# Reading a Binder Interface on a Halieaceae Thioesterase Domain

The most distinctive feature of this site is a leucine in a loop of the target, set between an arginine and a glycine, with several of the binder's side chains gathered around it. The target is a thioesterase domain-containing protein from Halieaceae; thioesterases as a class cleave thioester bonds. The binder is a minibinder of 94 residues. Every structure and every binding outcome described here is computed, and none has been measured.

Target sequence: MTGRKKQGHFSALNITLVDCGDDWAEMSLTPTAALIGDPSTGALHSGPITTLLDSALGIAASVALPRLGFAPTIDLRVDHLRMANVNEPLIARGEVIRITRNVLFAKGSVRQGDVEIAHAVGNFVRLSDDVLAMAEAHIKQQLDTMENSDES

Starting design: HEKSPEEIARERIKVLPEILKYLERDPDIISEKEREQLIDRLIELMIELVKYMKNSEDDEINREIKKRYFKLLIFLYKNDHEKAEEFFFFVFFN

Structure prediction before any mutation:
């Protein structure tokens, strides 16, 4: 299940939630030398920056819903504007710009100090409580079936 | 007079930020062990609030519970990254 692997990936990246409001979230990543992608320049890998943006926009989508709920990413488009370095934290801010029946639209950016490193737009699934409940029940049924069978 | 589940939830919504404010302002008042026990109790109270929210159709109360969840999560990231991650994913997967 990708959810638990993604949790371990967040721990390795040291991504934290810093603040949030009714339709926005601010997240931080503290770089380490392990995240340097180009030793000659000291530039960080772009993957951690994308993960940080996905997290900030996704949490913004979650806070914007009336109940606590998961809003899976449909797509995320990132424009990498400048190289990031190891010496300063990366701060991402995501915010919801539109909520439709089935989709939340969000945007965000990452900065180091006053310098914008990247920005993104993304779309997130709006799941109803009924759909979430059915999905949870289906997953539990599949897990119970697997536990009761030794045959593969 | 026993309090209704809604009254209990509203009291917890009010008290949780005050306890967090206490923990943030004065780290030397209580021992590290007592601090961890109080943090564990706050997590327990928040889990009970999330359970209440799952059966509640009151959007106002549900938004307040959600706000407390994210405030506690932000506090946990400042104070115990491992607990923050466990708490975040426990709520979504239970």
């Amino acid at each position: 299940m990708t959810g638990r692997k993604k949790q371990g990936h967040f721990s390795a990246l040291n991504i934290t939630l810093v603040d949030c409001g009714d339709d926005w979230a601010e997240m931080s990543l503290t770089p380490t030398a392990a995240l340097i992608g180009d030793p000659s320049t000291g530039a960080l890998h772009s993957g951690p920056i994308t993960t940080l943006l996905d997290s900030a926009l996704g949490i913004a989508a979650s806070v914007a819903l009336p109940r606590l709920g998961f809003a899976p990413t449909i797509d995320l488009r990132v424009d990498h504007l400048r190289m990031a370095n190891v010496n300063e934290p990366l701060i991402a801010r995501g915010e919801v710009i539109r909520i439709t029946r089935n989709v939340l639209f969000a945007k965000g950016s990452v900065r180091q100090g006053d310098v914008e490193i990247a920005h993104a737009v993304g779309n997130f699934v709006r799941l109803s409580d009924d759909v979430l409940a059915m999905a949870e029940a289906h997953i539990k049924q599949q897990l119970d079936t697997m536990e009761n069978s030794d045959e593969s | 007079h026993e309090k209704s589940p809604e009254e209990i939830a509203r009291e917890r919504i009010k008290v949780l930020p005050e306890i967090l404010k206490y923990l943030e302002r004065d780290p030397d008042i209580i021992s590290e062990k007592e601090r961890e026990q109080l943090i564990d109790r706050l997590i327990e109270l928040m889990i009970e609030l999330v359970k209440y929210m799952k059966n509640s159709e009151d959007d106002e109360i549900n938004r307040e519970i959600k706000k407390r969840y994210f405030k506690l999560l932000i506090f946990l990231y400042k104070n115990d990254h491992e607990k923050a991650e466990e708490f975040f994913f426990f709520v979504f997967f239970n």

That leucine is L68. In the starting model, binder residues M53, K66, Y69, F70 and F92 all pack against it. K66 also reaches past it, its side chain hydrogen-bonding to the backbone of target V63 and L65. Further along the binder's helix 3, L73, I74 and Y77 lie against a target strand at L17, and K67 forms a salt bridge with target D22. On helix 4, E85 meets target S11 and F88 packs on target I59.

Each mutant below is compared with the baseline, meaning the best design so far. At first the baseline is the starting design.

## The start of helix 3 and the start of helix 4

The first edit is D59→E, at the beginning of the binder's helix 3. The mutant is predicted to bind about as well as the baseline, which stays in place. D59 has no steady contact with the target, and neither does E59. The edit keeps the negative charge and lengthens the side chain slightly, so a small effect is unsurprising. Elsewhere, S56 loses a backbone hydrogen bond to target R67, while F88 gains packing on target F10. Neither shift comes with a clear change in the prediction.

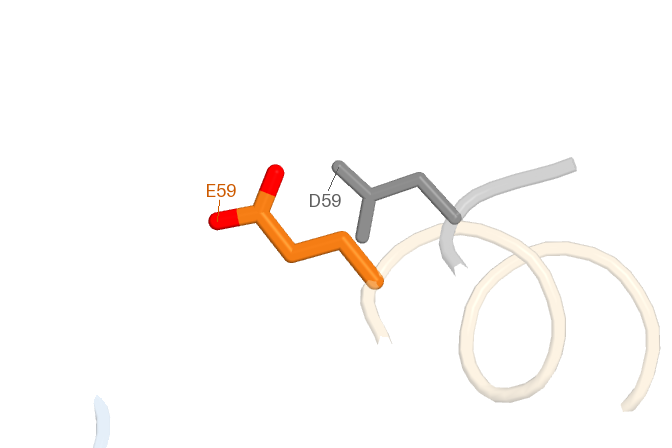
Close-up of D59→E, with the old side chain gray, the new one orange and the target blue; no target residue is close enough to be drawn. The close-ups each come from a single predicted structure, whose polar contacts are dashed; the text goes by what most predictions agree on, which may be fewer bonds.

Next is H81→Y, at the start of helix 4. Predicted binding is again about level, and the baseline is unchanged. H81 packs on target N14, a polar residue, whereas Y81 makes no steady contact. E85 also loses its contacts with target S11, though Y77 picks up packing on target F10. The contacts lost and gained do not explain the tie by themselves; they show only that this model tolerates losing H81's contact.

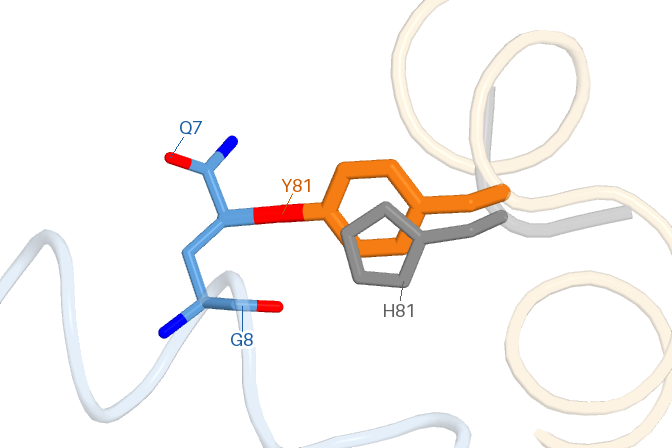
Close-up of H81→Y, with target residues Q7 and G8 drawn.

## The target strand at L17 to D19

I74→V sits in the middle of helix 3, facing the strand. This mutant is predicted to bind better than the baseline, and it becomes the new baseline. I74 packs on target L17, V18 and D19, and V74 packs on the same residues. Valine is nonpolar like isoleucine but smaller, so it may fit with less crowding. That is an inference, since the contacts at this position do not change. Around the R67 loop, M53 and K66 now pack on target R67, while R63 no longer packs on target P66.

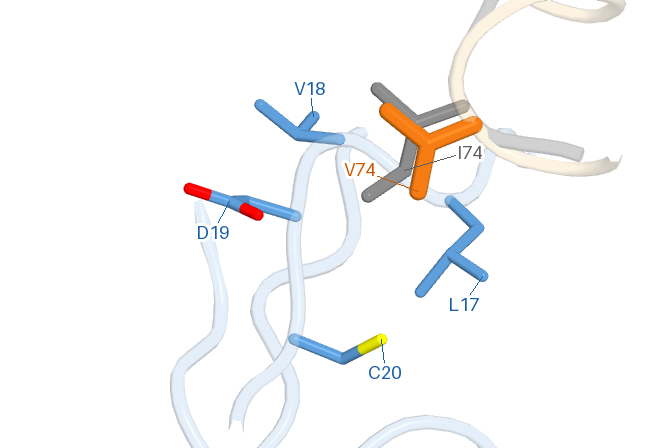
Close-up of I74→V, with target residues L17, V18, D19 and C20 drawn.

## Helix 4 and the loop that follows it

E82→R reverses a charge on helix 4. The mutant is predicted to bind about as well as the baseline, so V74 is still the only edit carried forward. Neither E82 nor R82 has a steady contact with the target, and no other contact changes. Even a full charge reversal seems to matter little here, probably because the side chain takes no real part in the interface.

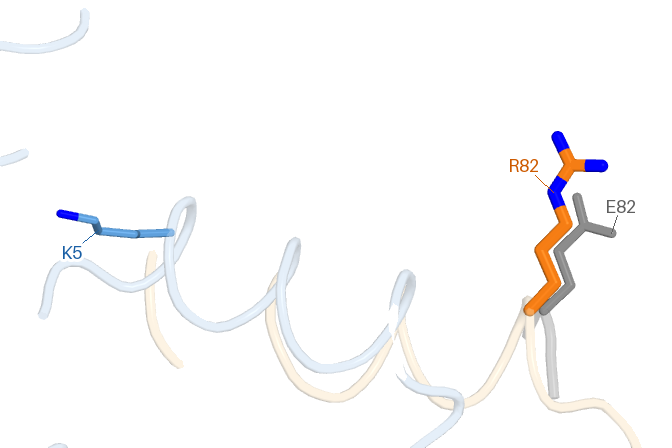
Close-up of E82→R, with target residue K5 drawn.

F92→L is in the loop after helix 4, close to the binder's end. It is predicted to bind worse, and the baseline stays. F92 packs on target F70, ring against a fellow aromatic residue; L92 packs on L68 instead. Leucine is nonpolar too, but it is smaller and has no ring, which may make it a poorer partner for F70. The mutant also loses the packing of M53 and K66 on target R67, although K54 and K71 gain hydrogen bonds.

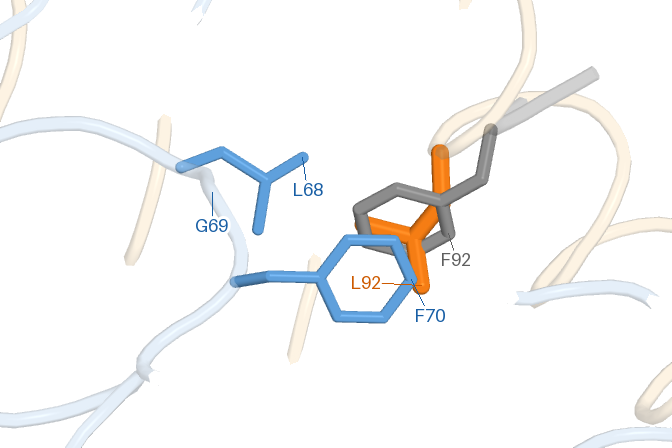
Close-up of F92→L, with target residues L68, G69 and F70 drawn.

The next mutant combines H81→K and F89→N on helix 4 with N94→Q at the binder's last position. It is predicted to bind better, and all of these edits join V74 in the new baseline. The clearest local change is at position 81. H81 only grazes target N14, I15 and T16, while K81 hydrogen-bonds to N14 and packs on T16. A longer, charged side chain suits such polar neighbors, as an inference. Position 89 has no steady contact before or after, and position 94 moves from a marginal touch on target M1 to one on K6. V91 also gains packing on L68. Because the edits arrive together, the gain cannot be assigned to any one of them.

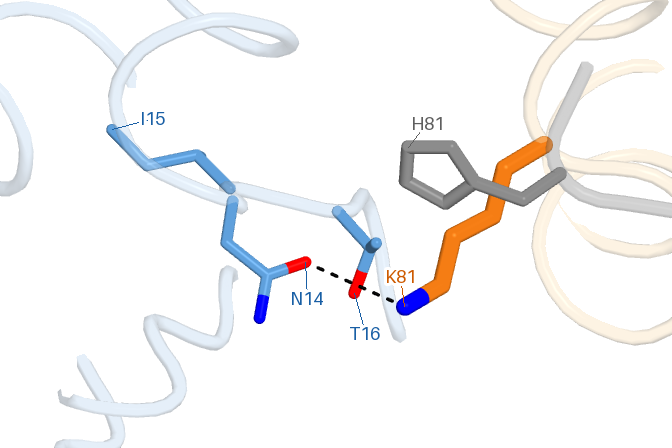
Close-up of H81→K, with target residues N14, I15 and T16 drawn.

## The loop around R67, L68 and F70

M53→Y is near the end of helix 2. The mutant is predicted to bind about equally well, and the baseline stays. M53 packs on target R67 and L68, and its backbone hydrogen-bonds to R67. Y53 keeps the backbone bond, which does not depend directly on the side chain, but loses the packing. K54 gains a backbone hydrogen bond to R67, which may offset part of that loss.

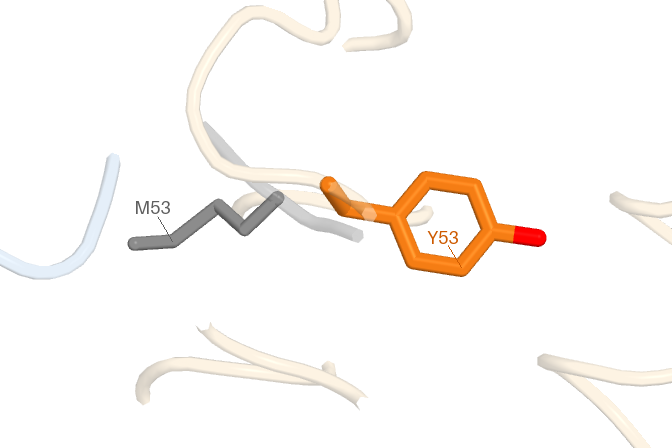
Close-up of M53→Y; no target residue is close enough to be drawn.

F92→N returns to the loop after helix 4. This one is predicted to bind far worse, and the baseline stays. F92 packs on target F70, while N92 has no steady contact at all. Asparagine is small and polar, a poor substitute for an aromatic ring beside another aromatic residue. Seen with the leucine mutant, the pattern is consistent: leucine is nonpolar and costs less, asparagine is polar and costs more. Here M53 and N62 also lose their contacts with R67.

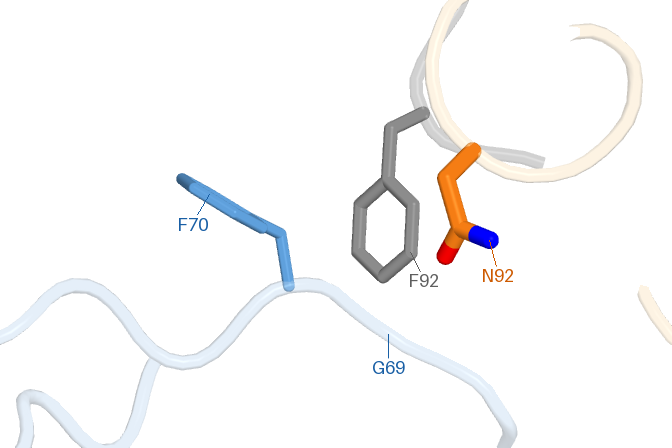
Close-up of F92→N, with target residues G69 and F70 drawn.

D59→N revisits the start of helix 3, this time removing the negative charge. Predicted binding is about the same, and the baseline does not change. Both D59 and N59 make only marginal contact with target P66. The earlier glutamate kept the charge and this asparagine drops it, yet both tie, so the charge itself seems to count for little. F92 gains packing on L68, with no clear benefit in the prediction.

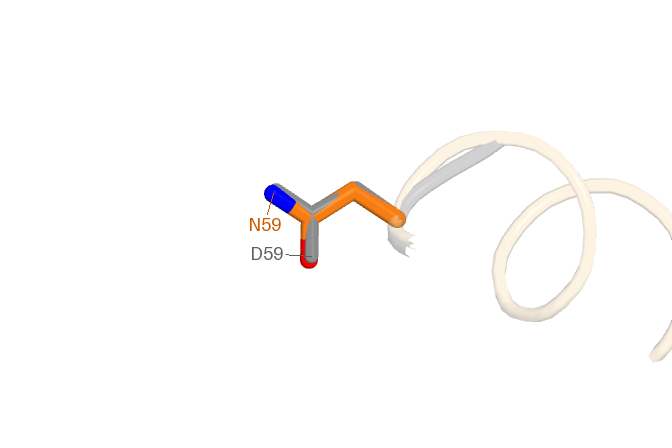
Close-up of D59→N; no target residue is close enough to be drawn.

## The middle of helix 3

L73→K is beside V74, where helix 3 faces the strand. The mutant is predicted to bind worse, and the baseline stays. L73 packs on target L17, one nonpolar side chain against another. K73 leaves that contact and only brushes F70, and the modelled pose of the binder is different. The likely reason is that a charged lysine is poorly matched to a nonpolar leucine. With the whole pose changed, though, the local contact may not be the full story.

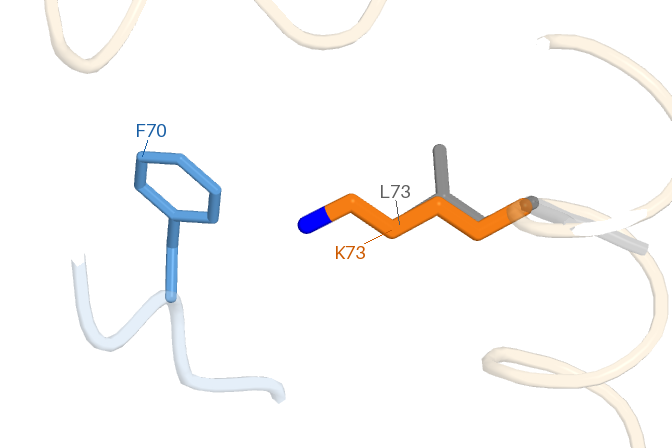
Close-up of L73→K, with target residue F70 drawn.

The next mutant carries N62→D, K66→A and F70→Y, all on helix 3. It is predicted to bind worse than the baseline, which is kept. D62 gains a salt bridge with target R67, the expected attraction between opposite charges. A66 loses the side-chain hydrogen bonds to the backbone of V63 and L65, along with packing on V63 and R67, because alanine is short and has nothing to bond with. Y70 keeps its packing on C20, V63 and L68 but loses S62. The new salt bridge does not make up for the rest, and the losses at K66 are the plainest candidate cause. The edits are not tested separately, so that remains a suggestion.

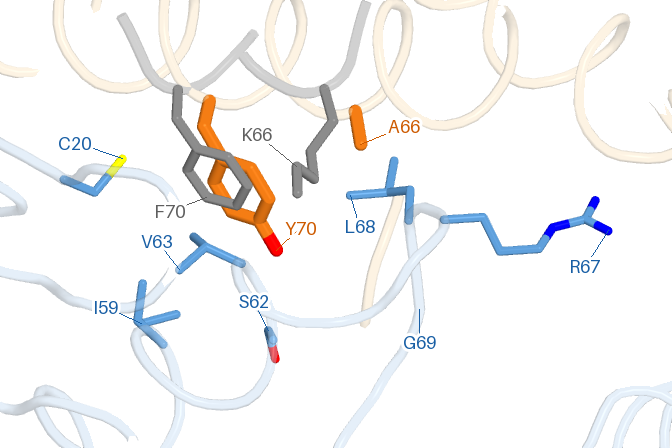
Close-up of F70→Y and K66→A, with target residues C20, I59, S62, V63, R67, L68 and G69 drawn.

## The end of helix 2

K54→L is next to M53 on helix 2. The mutant is predicted to bind far better, and it becomes the new baseline. K54 barely reaches target R67, whereas L54 packs on I139 and K140 in a target helix. Trading a charged side chain for a nonpolar one plausibly suits I139. The pose also shifts, bringing more of the binder against the same helix: I47 packs on target M146 and K51 on L143, while N89 makes a backbone hydrogen bond to H138. The improvement therefore comes with a wider rearrangement, not only a better contact at position 54.

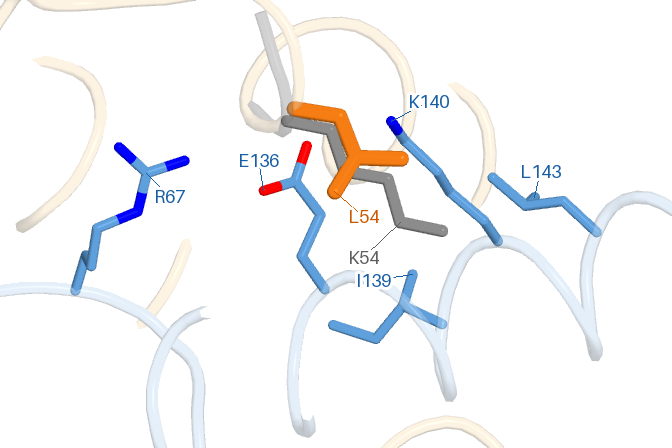
Close-up of K54→L, with target residues R67, E136, I139, K140 and L143 drawn.

## The target helix from H138 to M146

F90→H is on the binder's helix 4, facing this target helix. The mutant is predicted to bind far worse, and the baseline stays. F90 packs on target I139, Q142, L143 and M146. H90 gains a hydrogen bond to Q142 but loses the packing on I139 and L143. Histidine is more polar than phenylalanine, so it probably suits these nonpolar neighbors less well. K51 gains a salt bridge with target D144, yet M53 and N62 lose their contacts with R67.

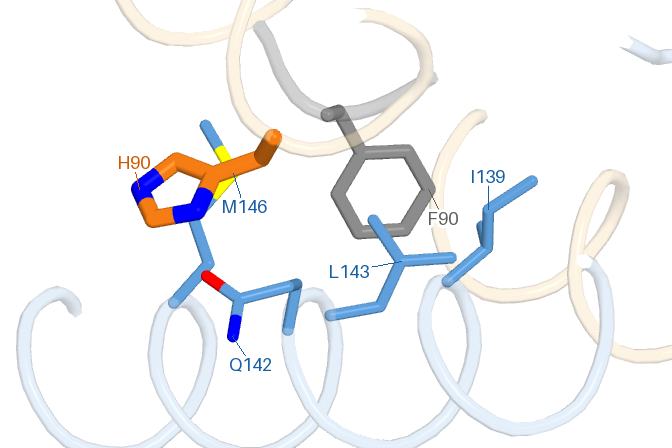
Close-up of F90→H, with target residues I139, Q142, L143 and M146 drawn.

## From R67 to the neighboring helix

N62→Y is on helix 3, beside R67. Predicted binding is far worse, and the baseline is kept. N62 packs on target R67. Y62 does that and more, packing on L68 and E136 and hydrogen-bonding to E136 and to the backbone of L68. On local contacts alone, this looks like a gain. But M53 loses both its packing on R67 and its backbone hydrogen bond there, and I47 no longer packs on M146. A bulky tyrosine may crowd out its neighbors, though the contacts cannot settle that. Local contacts can multiply while the predicted interface as a whole gets weaker.

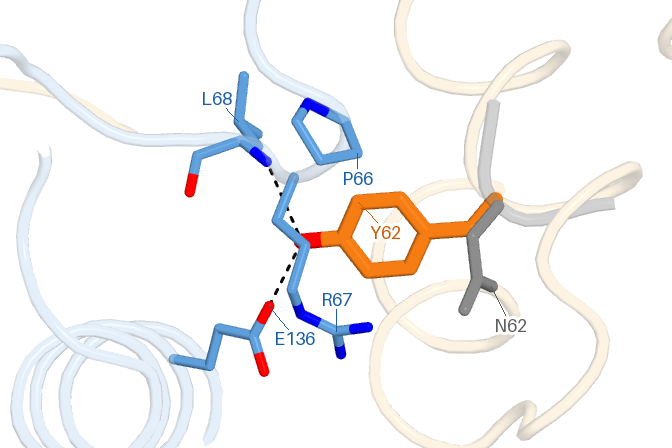
Close-up of N62→Y, with target residues P66, R67, L68 and E136 drawn.

## Helices 3 and 4 together

This mutant combines R63→Y and V74→I on helix 3 with F90→Y on helix 4. It is predicted to bind far worse, and the baseline stays. Y63 gains a hydrogen bond to target D22, where R63 had only grazed P66. I74 regains packing on V18 alongside L17 and D19. Y90, however, loses I139 and L143, the same packing that histidine lost at this position. An added polar group among nonpolar neighbors is a reasonable suspect, but the edits cannot be separated. N89 also loses its backbone hydrogen bond to H138.

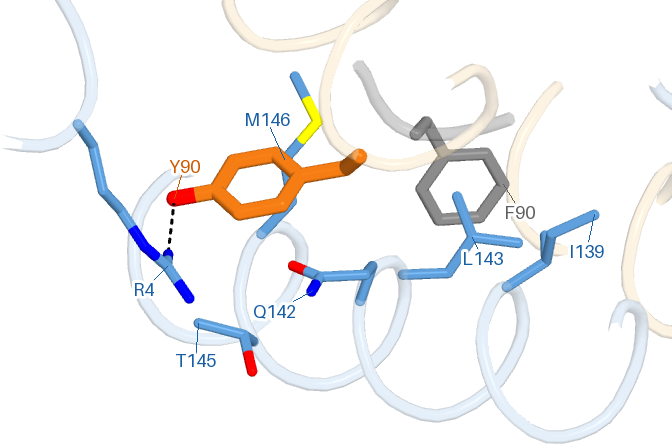
Close-up of F90→Y, with target residues R4, I139, Q142, L143, T145 and M146 drawn.

F88→L is on helix 4, two positions before F90. The mutant is predicted to bind far worse, so the baseline is unchanged. F88 packs on target F10 and I59; L88 keeps F10 but loses I59. Leucine stays nonpolar but is smaller and lacks the ring, so it may fill this spot less well. M53 and N62 lose their contacts with R67 here too.

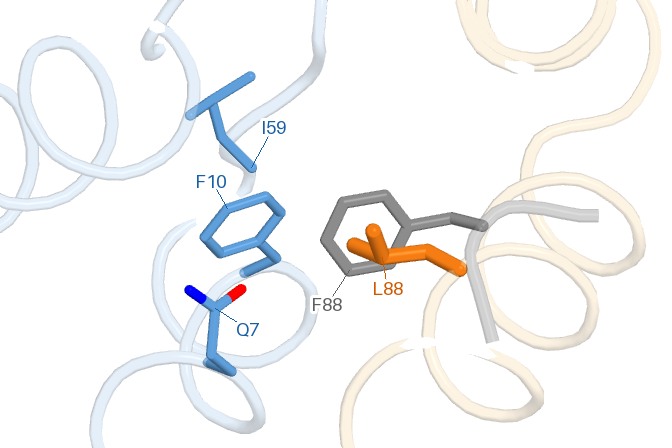
Close-up of F88→L, with target residues Q7, F10 and I59 drawn.

V74→M goes back to the strand-facing middle of helix 3. It is predicted to bind far worse, and the baseline stays. V74 packs on L17 and D19. For M74 the modelling does not settle on a trustworthy pose, so its contacts cannot be read. Methionine is longer than valine, and its extra length may be hard to accommodate, but without a reliable structure that is only a guess.

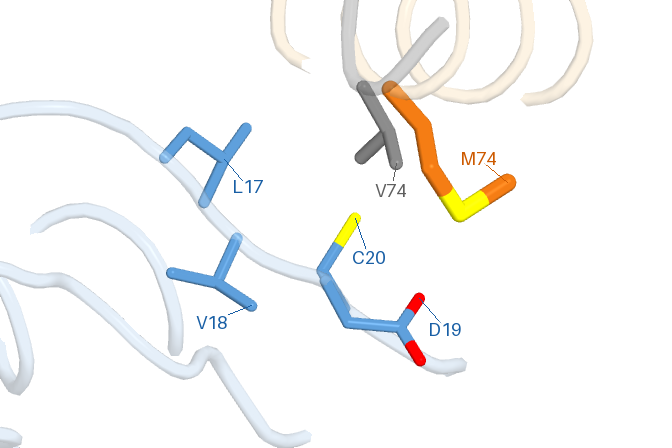
Close-up of V74→M, with target residues L17, V18, D19 and C20 drawn.

The next mutant joins R63→K and K66→R on helix 3 with N89→M on helix 4. Predicted binding is far worse, and the baseline is kept. K63 only grazes target D22. R66 keeps its side-chain hydrogen bonds to the backbone of V63 and L65, but gives up packing on V63 for packing on P66. M89 loses the backbone hydrogen bond to H138, and M53 and S56 lose their backbone bonds to R67. The positive charge at 66 is preserved, so charge alone does not secure the interface. Which edit does the damage remains unclear.

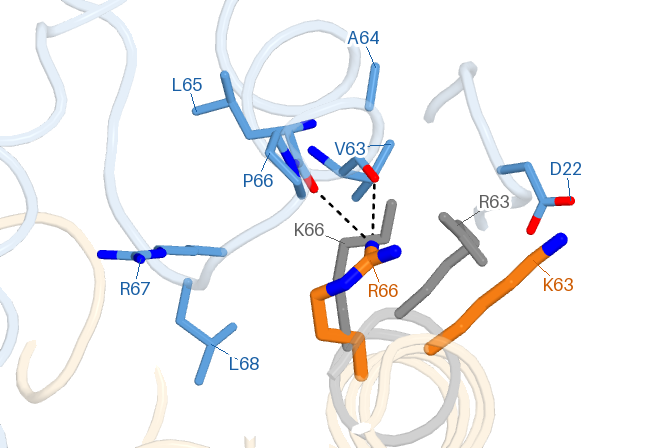
Close-up of K66→R and R63→K, with target residues D22, V63, A64, L65, P66, R67 and L68 drawn.

## The finished interface

The best design overall is the K54→L mutant, which also carries I74→V, H81→K, F89→N and N94→Q. It is predicted to bind far better than the starting design.

Final design: HEKSPEEIARERIKVLPEILKYLERDPDIISEKEREQLIDRLIELMIELVKYMLNSEDDEINREIKKRYFKLLVFLYKNDKEKAEEFFNFVFFQ

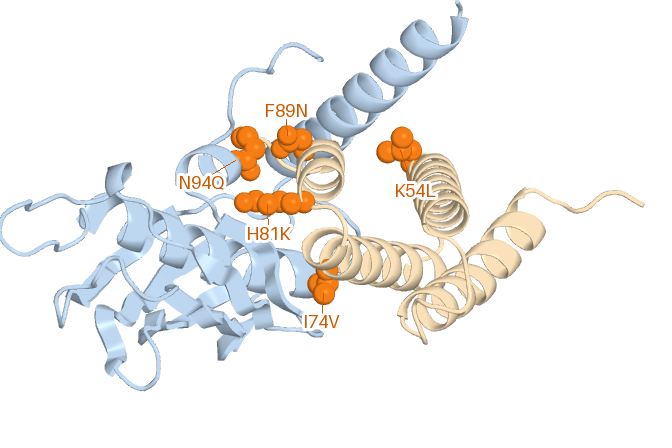
The whole final complex, with the target pale blue, the binder pale orange, and the side chains that differ from the start shown as orange spheres.

## What this target wants from a binder

The predictions favor a nonpolar surface with a few well-placed polar contacts. Aromatic side chains matter most on helix 4 and just after it. Phenylalanine is preferred at 88, against F10 and I59, and at 92, against F70. At 90, phenylalanine packs along I139, L143 and M146; histidine there is predicted to be far worse, and tyrosine appears only in a losing combination.

On helix 3, position 73 favors a nonpolar side chain against L17, and position 74 favors a compact one. Valine beats isoleucine there in the one direct comparison, and methionine does far worse. On helix 2, leucine at 54 is strongly favored over lysine, together with the shift that brings the binder against the I139 helix.

Polar groups pay off where the target offers polar partners. K66 reaches the backbone of V63 and L65 while packing on L68, and it is best left alone, though its replacements were tried only alongside other edits. Lysine at 81 suits N14 and T16, with the same reservation. At 62, asparagine is the safer choice, since tyrosine adds contacts and still loses badly.

Positions 59 and 82 tolerate change, as does 53, at least to tyrosine. What to avoid is polarity or charge set against the nonpolar patches, extra bulk at 62 or 74, and judging an edit by its own new contacts alone. Several of the weakest predictions also lose the binder's grip on R67, so that loop deserves a check after every edit, wherever the edit sits.